# Mutating a helical minibinder against a WXG100 protein

The starting design was an 81-residue minibinder against a WXG100 family type VII secretion target from Actinomycetota.

Target: MKQHDISCAATQRRMSMAGDMLVMSKSQMEQLAVIFARQKETAEGVISAIGAGIDGTTWQGARAERFRQLWETEFRPNLRALCDALGEHSAFITAELQAGVSALDTV

Starting binder: MSEDEEFIAFLKLVLEGFYKFADILKDPGEAYEKYAPGNKEGKEAVKEAQELLNRQIEGLKEFLEEAIEEHERKKRRRARQ

Here is the predicted structure of the unmutated complex.
Amino acid sequence: MKQHDISCAATQRRMSMAGDMLVMSKSQMEQLAVIFARQKETAEGVISAIGAGIDGTTWQGARAERFRQLWETEFRPNLRALCDALGEHSAFITAELQAGVSALDTV
Amino acid sequence: MSEDEEFIAFLKLVLEGFYKFADILKDPGEAYEKYAPGNKEGKEAVKEAQELLNRQIEGLKEFLEEAIEEHERKKRRRARQ
Repeated sequence: MKQHDISCAATQRRMSMAGDMLVMSKSQMEQLAVIFARQKETAEGVISAIGAGIDGTTWQGARAERFRQLWETEFRPNLRALCDALGEHSAFITAELQAGVSALDTV
Repeated sequence: MSEDEEFIAFLKLVLEGFYKFADILKDPGEAYEKYAPGNKEGKEAVKEAQELLNRQIEGLKEFLEEAIEEHERKKRRRARQ
């Protein structure tokens, strides 16, 4: 099996009917995009709730300061990146629907 | 409830939030299995996201465990006095 078949499918997903995308219907792509968009919104809610909780605290001391540093420099940026990735996946799928890549299968 | 106990309880709530985030990521993974089972790149991307989140959960758990251990050491010292 040639390694380039998989790489080609990954890089040409919008314009190619290669392997991994050949069987998705328009309805299936729509459901996938909806799931990603809905889960992005739920994830945003989780991040916001934690941030509001932290912002509402007045705890003092070295351990509380360390946690606020970890939140700002590590946890929040990584959770934000995951949340943004959910939205980017939804937008990517929507763009493929607009380009007609899934038109090979009708619902 | 002491300030240490309130802080520990808050960290537990944050950890529950991280677990909820992990549950959120299950739906995209299951969606690929249901609607696009041949999309290996999509499934791998969700797996990478889950692994990143697991690393955040592990970091928070370590922080929480340290906070609990310090609090328990303080309680034992006070009980001996």

All structures and outcomes here were computed, and remain plausible predictions unconfirmed by measurement.

The binder's first helix laid Phe10, Phe18 and Phe21 along a hydrophobic stretch of the target's helices, with its beginning beside the target's Trp59 loop. After a connecting loop, the second helix ran back past target Leu82, Phe75 and Arg63. Each step mutated the incumbent, the best binder so far, and was compared with it.

## Step 1: L11F/F21W

In the first helix, Leu11 touched target Phe67, while Phe21 nestled among target Ala43, Ile47, Leu79, Leu82 and Cys83. Enlarging both was predicted to diminish binding sharply. Phe11 kept its partner, but Trp21 lost target Ile47 and Cys83, suggesting that the larger ring fitted poorly.

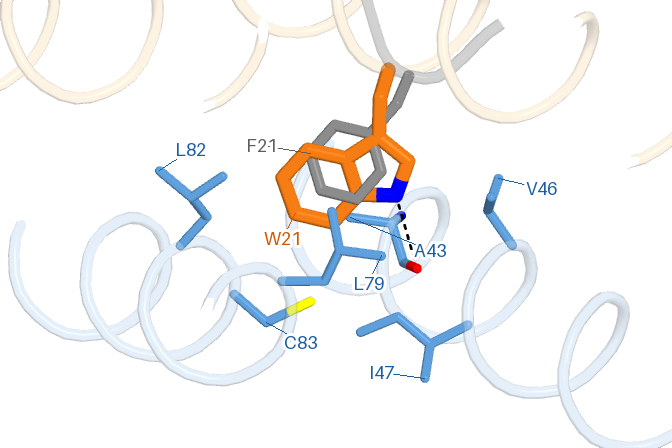
F21W (old side chain gray, new orange) among target Ala43, Ile47, Leu79 and Leu82 (blue). Throughout, dashed lines are the polar contacts of just the one model drawn; a bond that most other predictions lack is treated as absent in the text.

## Step 2: A36L/E66K

Loop residue Ala36 touched target Met24, and second-helix Glu66 formed a salt bridge with target Arg63. Predicted binding fell steeply with this pair. Leu36 met target Asp20 instead, an awkward partner for a hydrocarbon, and the charge reversal removed the bridge. Either could have hurt.

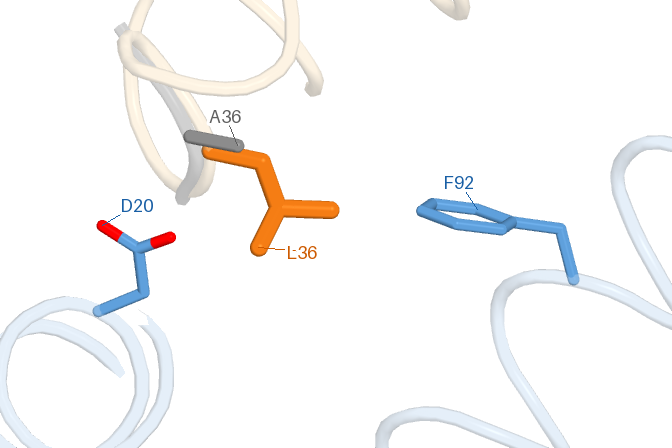
A36L near target Asp20 and Phe92, with the old binder overlaid on the new pose.

## Step 3: E6I/Q56W

Glu6 lay against target Trp59, while second-helix Gln56 touched target Phe75 and hydrogen-bonded to target Asn78. Replacing them was predicted to diminish binding greatly. The model could not place this binder reliably, so its contacts offered no explanation.

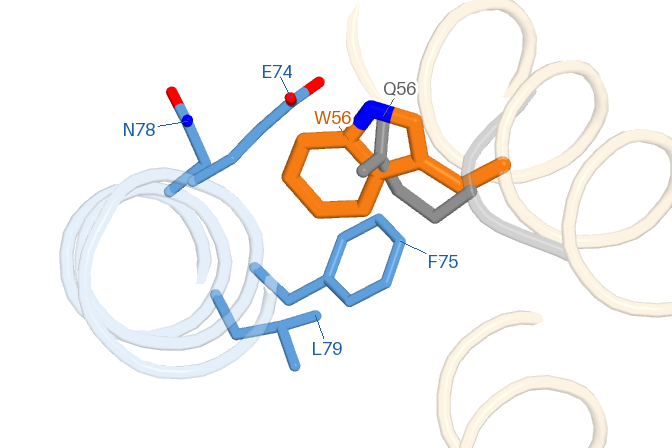
Q56W beside target Glu74, Phe75, Asn78 and Leu79.

## Step 4: P28L/F63V

Pro28 met target Phe36, and second-helix Phe63 spanned target Arg63, Arg66, Phe67 and Leu70. The mutations greatly diminished predicted binding. Leu28 retained its neighbor, but Val63 only grazed target Leu70, probably being too short to replace the ring.

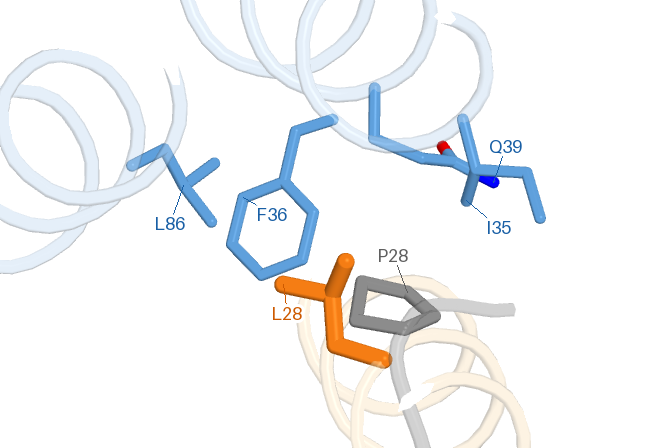
P28L near target Ile35, Phe36, Gln39 and Leu86.

## Step 5: L11A/Y35F

Leu11 rested on target Phe67, and Tyr35, ending the first helix, on target Gln28, Gln31 and Ile35. Trimming both was predicted to diminish binding. Ala11 had no lasting contact and Phe35 lost target Ile35, so thinner packing was a likely cause.

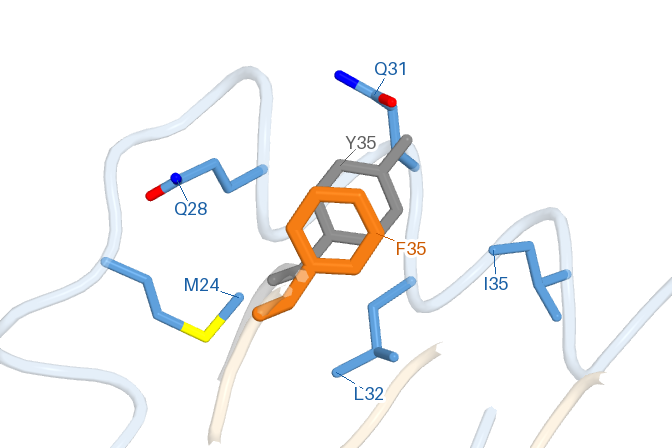
Y35F beside target Gln28, Gln31 and Ile35.

## Step 6: D27E/N39Y

First-helix Asp27 hydrogen-bonded to target Gln39, while loop residue Asn39 skimmed target Arg13, Asp20 and Met21. This pair was predicted to boost binding and was carried forward.

Glu27 kept the hydrogen bond, reached target Ile35 and formed a salt bridge with target Arg38. Tyr39 settled against target Met17, Asp20 and Met21, and binder Tyr32 gained a hydrogen bond to target His89. Longer reach plausibly helped, though neither mutation was tested alone.

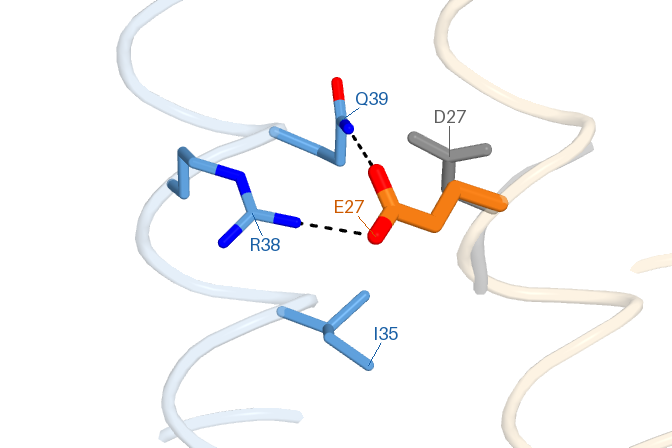
D27E with target Ile35, Arg38 and Gln39.

## Step 7: F7A/P28E

In the first helix, Phe7 contacted target Trp59, Arg63, Ala64 and Phe67, and Pro28 contacted target Phe36, Gln39 and Leu86. Predicted binding hardly changed, and the incumbent stayed. Ala7 kept only target Trp59, and Glu28 lost target Gln39. A new hydrogen bond from binder Glu6 to target Thr58 may have compensated.

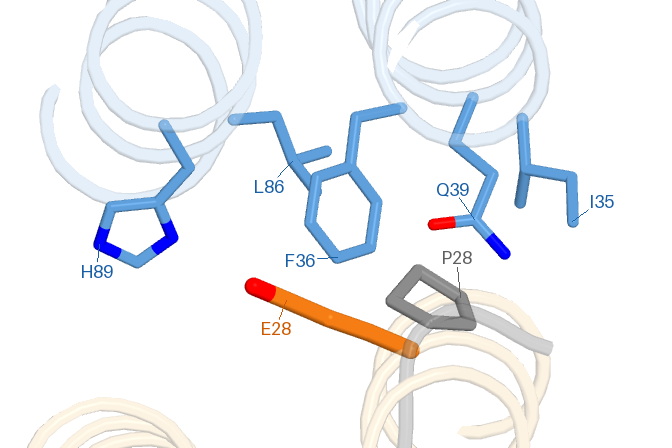
P28E near target Phe36, Gln39 and Leu86.

## Step 8: E3I/L53M

Glu3 leaned on target Trp59, and second-helix Leu53 on target Leu82. A predicted boost in binding made this variant the incumbent. Ile3 kept the same partner, while Met53 touched both target Leu79 and Leu82. Flexible methionine may have filled this hydrophobic patch better, although its share was not isolated.

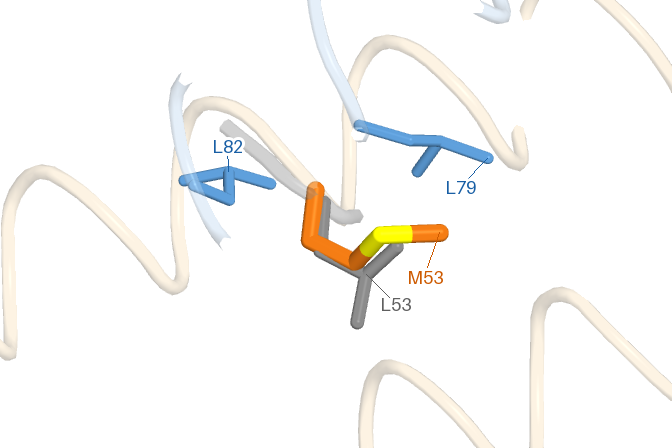
L53M beside target Leu79 and Leu82.

## Step 9: G38D/Y39P

In the loop, Gly38 brushed target Asp20, while Tyr39 bonded to it through the backbone and touched target Phe92. Binding was predicted to stay level, so neither mutation was kept. Both new residues only grazed target Asp20, suggesting that the tyrosine's contacts were dispensable.

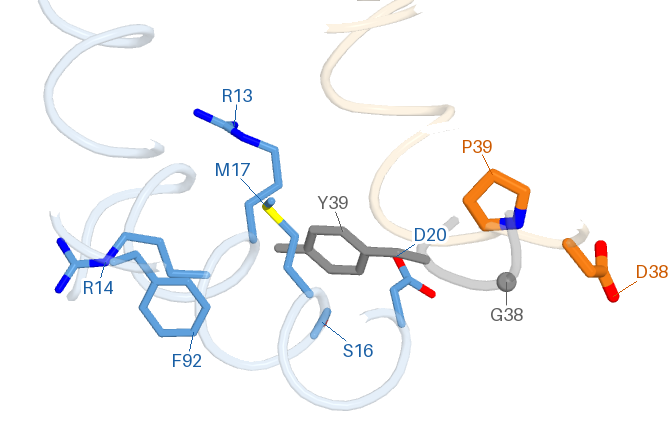
G38D/Y39P near target Met17, Asp20 and Phe92.

## Step 10: I3E/F7G

Ile3 touched target Trp59, and Phe7 still met target Trp59, Arg63, Ala64 and Phe67. Restoring glutamate and removing the ring was predicted to boost binding, giving a new incumbent.

Glu3 and Gly7 scarcely reached the target. However, binder Glu6 gained hydrogen bonds to target Thr58 and the Trp59 backbone, and binder Phe10 reached target Thr57. Removing bulk may have let the target's loop settle closer, an idea consistent with the bond that appeared alongside Ala7.

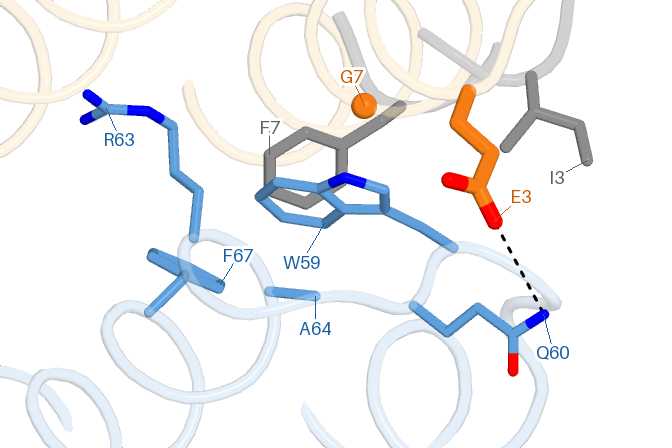
I3E/F7G near target Trp59, Gln60, Arg63 and Phe67.

## Step 11: I24L/P37N

First-helix Ile24 sat against target Gln39, Thr42 and Ala43, whereas loop residue Pro37 had no stable partner. Modelled binding diminished sharply. Leu24 kept those neighbors and Asn37 remained unengaged, but binder Glu27, Pro28 and Ala31 lost some packing. Altered branching or a looser loop might have shifted that segment.

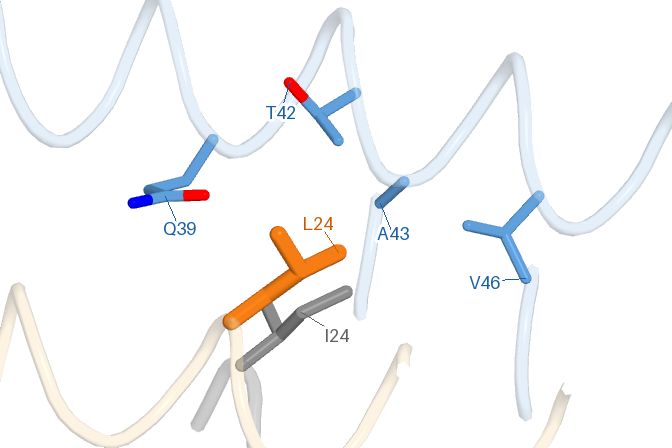
I24L among target Gln39, Thr42, Ala43 and Val46.

## Step 12: E6K/L60M

Glu6 hydrogen-bonded to target Thr58 and Trp59, and second-helix Leu60 touched target Phe67 and Phe75. With little predicted change in binding, the incumbent stood. Met60 preserved its contacts, but Lys6 lost the hydrogen bonds, so those bonds alone probably did not explain step 10.

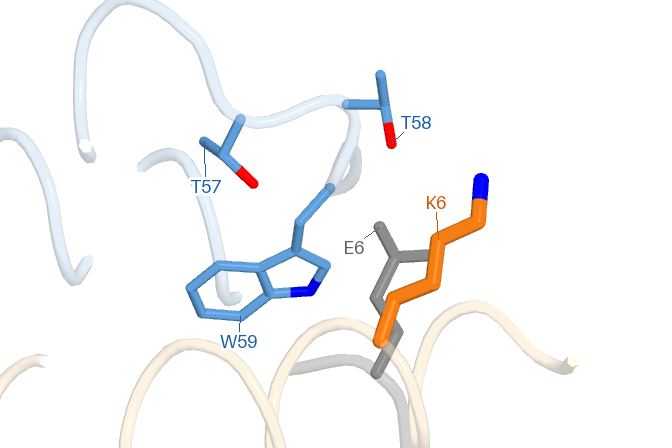
E6K beside target Thr57, Thr58 and Trp59.

## Step 13: F21L/E27K

Phe21 lay among target Ala43, Val46, Ile47, Leu79 and Leu82, while Glu27 paired with target Arg38. The mutations left predicted binding about the same and were dropped. Leu21 kept all but target Leu82, apparently enough hydrophobic contact. Lys27 lost the salt bridge but still lay along target Ile35 and Gln39.

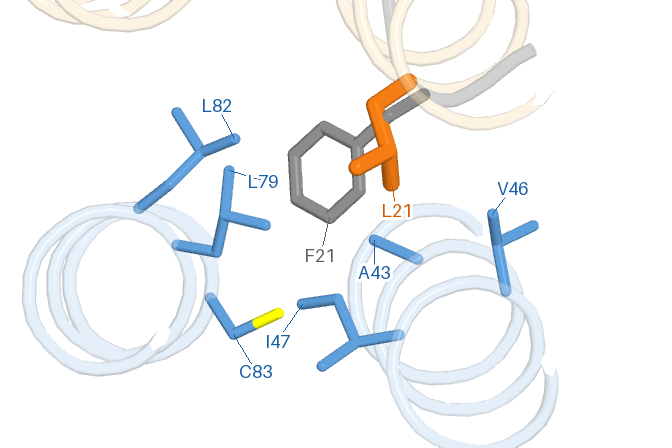
F21L among target Ala43, Val46, Ile47 and Leu79.

## Step 14: K20R/L52G

On separate helices, Lys20 touched target Val46 and Leu52 touched target Leu82. No appreciable change in binding was predicted, and the incumbent remained. Arg20 only skimmed target Thr42 and Val46, and Gly52 had no regular partner, suggesting that both original contacts were peripheral.

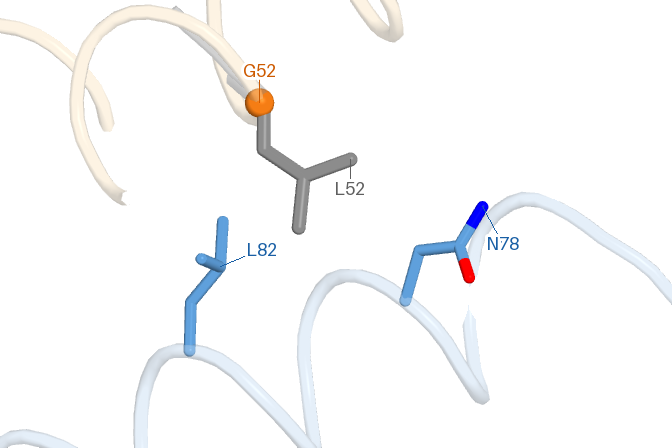
L52G near target Asn78 and Leu82.

## Step 15: E27I/A67I

Glu27 engaged target Ile35, Arg38 and Gln39, and second-helix Ala67 met target Arg63. Expected binding held steady, leaving the incumbent in place. Ile27 retained only target Gln39, while Ile67 added target Trp59, so a gain may have balanced a loss.

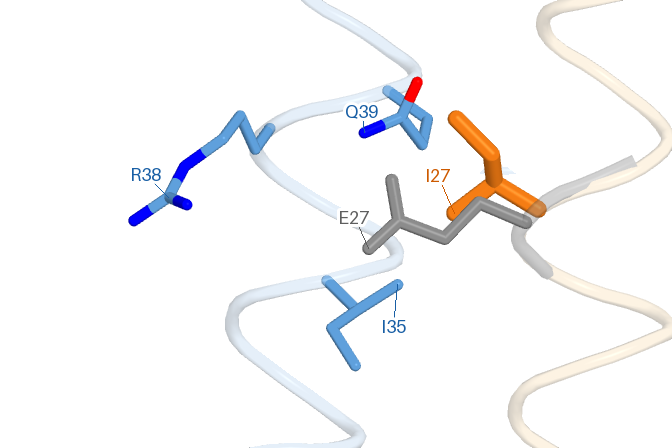
E27I with target Ile35, Arg38 and Gln39.

## Step 16: G7I/Y35T

Gly7 lightly brushed target Trp59, and Tyr35 rested on target Gln28 and Gln31. Together, the mutations were predicted to diminish binding severely. Ile7 packed against target Trp59 while binder Glu6 lost its hold on that loop, and Thr35 kept only target Gln28. Crowding at one end of the helix or shorter reach at the other could have been responsible.

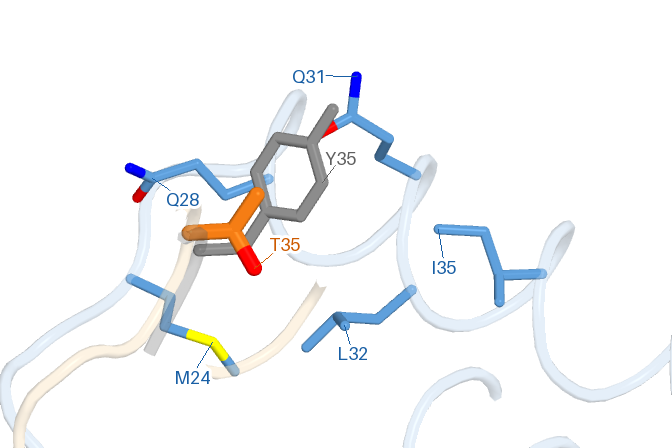
Y35T near target Gln28, Gln31 and Leu32.

## Step 17: F10A/Q56H

Phe10 covered target Gly53, Ile54, Thr57, Trp59 and Phe67, and Gln56 engaged target Phe75 and Asn78. Binding was predicted to remain similar, and the variant was not adopted. Ala10 kept only target Thr57, but binder Val14 gained target Ile50 and Ile54, perhaps compensating. His56 preserved the hydrogen bond to target Asn78 and added contact with target Glu74.

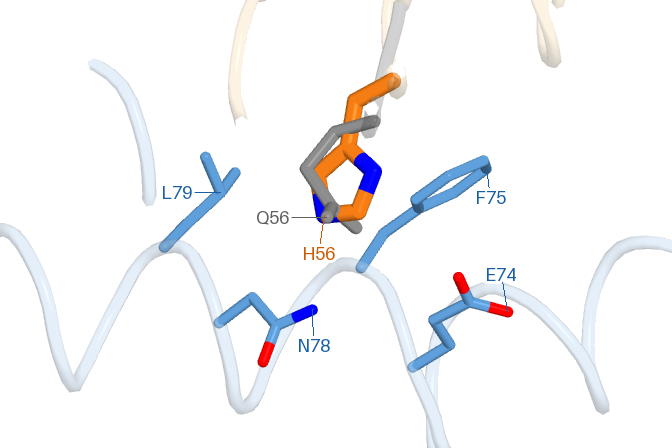
Q56H beside target Glu74, Phe75, Asn78 and Leu79.

## The final design: F7G/D27E/N39Y/L53M

The incumbent from step 10 was the best overall, its four mutations together predicted to boost binding greatly over the start.

Final binder: MSEDEEGIAFLKLVLEGFYKFADILKEPGEAYEKYAPGYKEGKEAVKEAQELMNRQIEGLKEFLEEAIEEHERKKRRRARQ

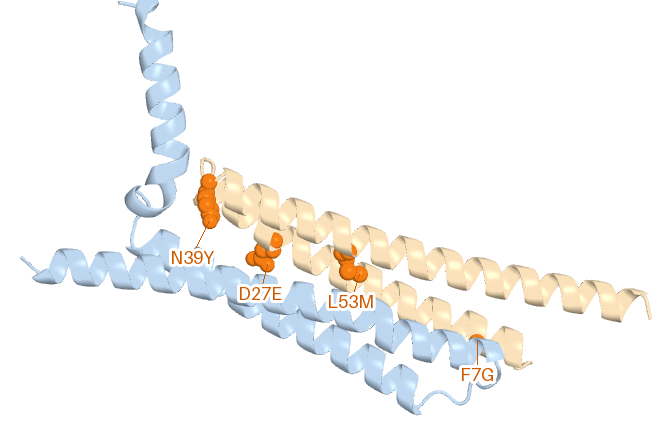
The final complex, with the target pale blue, the binder pale orange and the mutated side chains as orange spheres.

## What this target wants from a binder

The predictions favored a long hydrophobic face. Binder Phe18, never varied, met target Ile50, Trp71, Phe75 and Leu79, supported by binder Leu11, Ile24 and Phe63. Binder position 21 accepted phenylalanine or leucine, and methionine at 53 accompanied a gain.

Around that core, the favored binder had a tiny residue at 7 beside the target's loop, tyrosine at 35, a hydrogen-bonding side chain at 56 and glutamate at 66 facing target Arg63. Binder Glu27 and Tyr39 helped as a pair, yet both positions tolerated replacement, as did 6, 10, 20 and 52.

Because mutations came in pairs, the warnings remained tentative. The predictions disfavored binders with tryptophan at 21 or 56, bulkier residues replacing Gly7 or Ala36, a resized Leu11, a trimmed Tyr35 or Phe63, lysine at 66, or the seemingly mild I24L/P37N.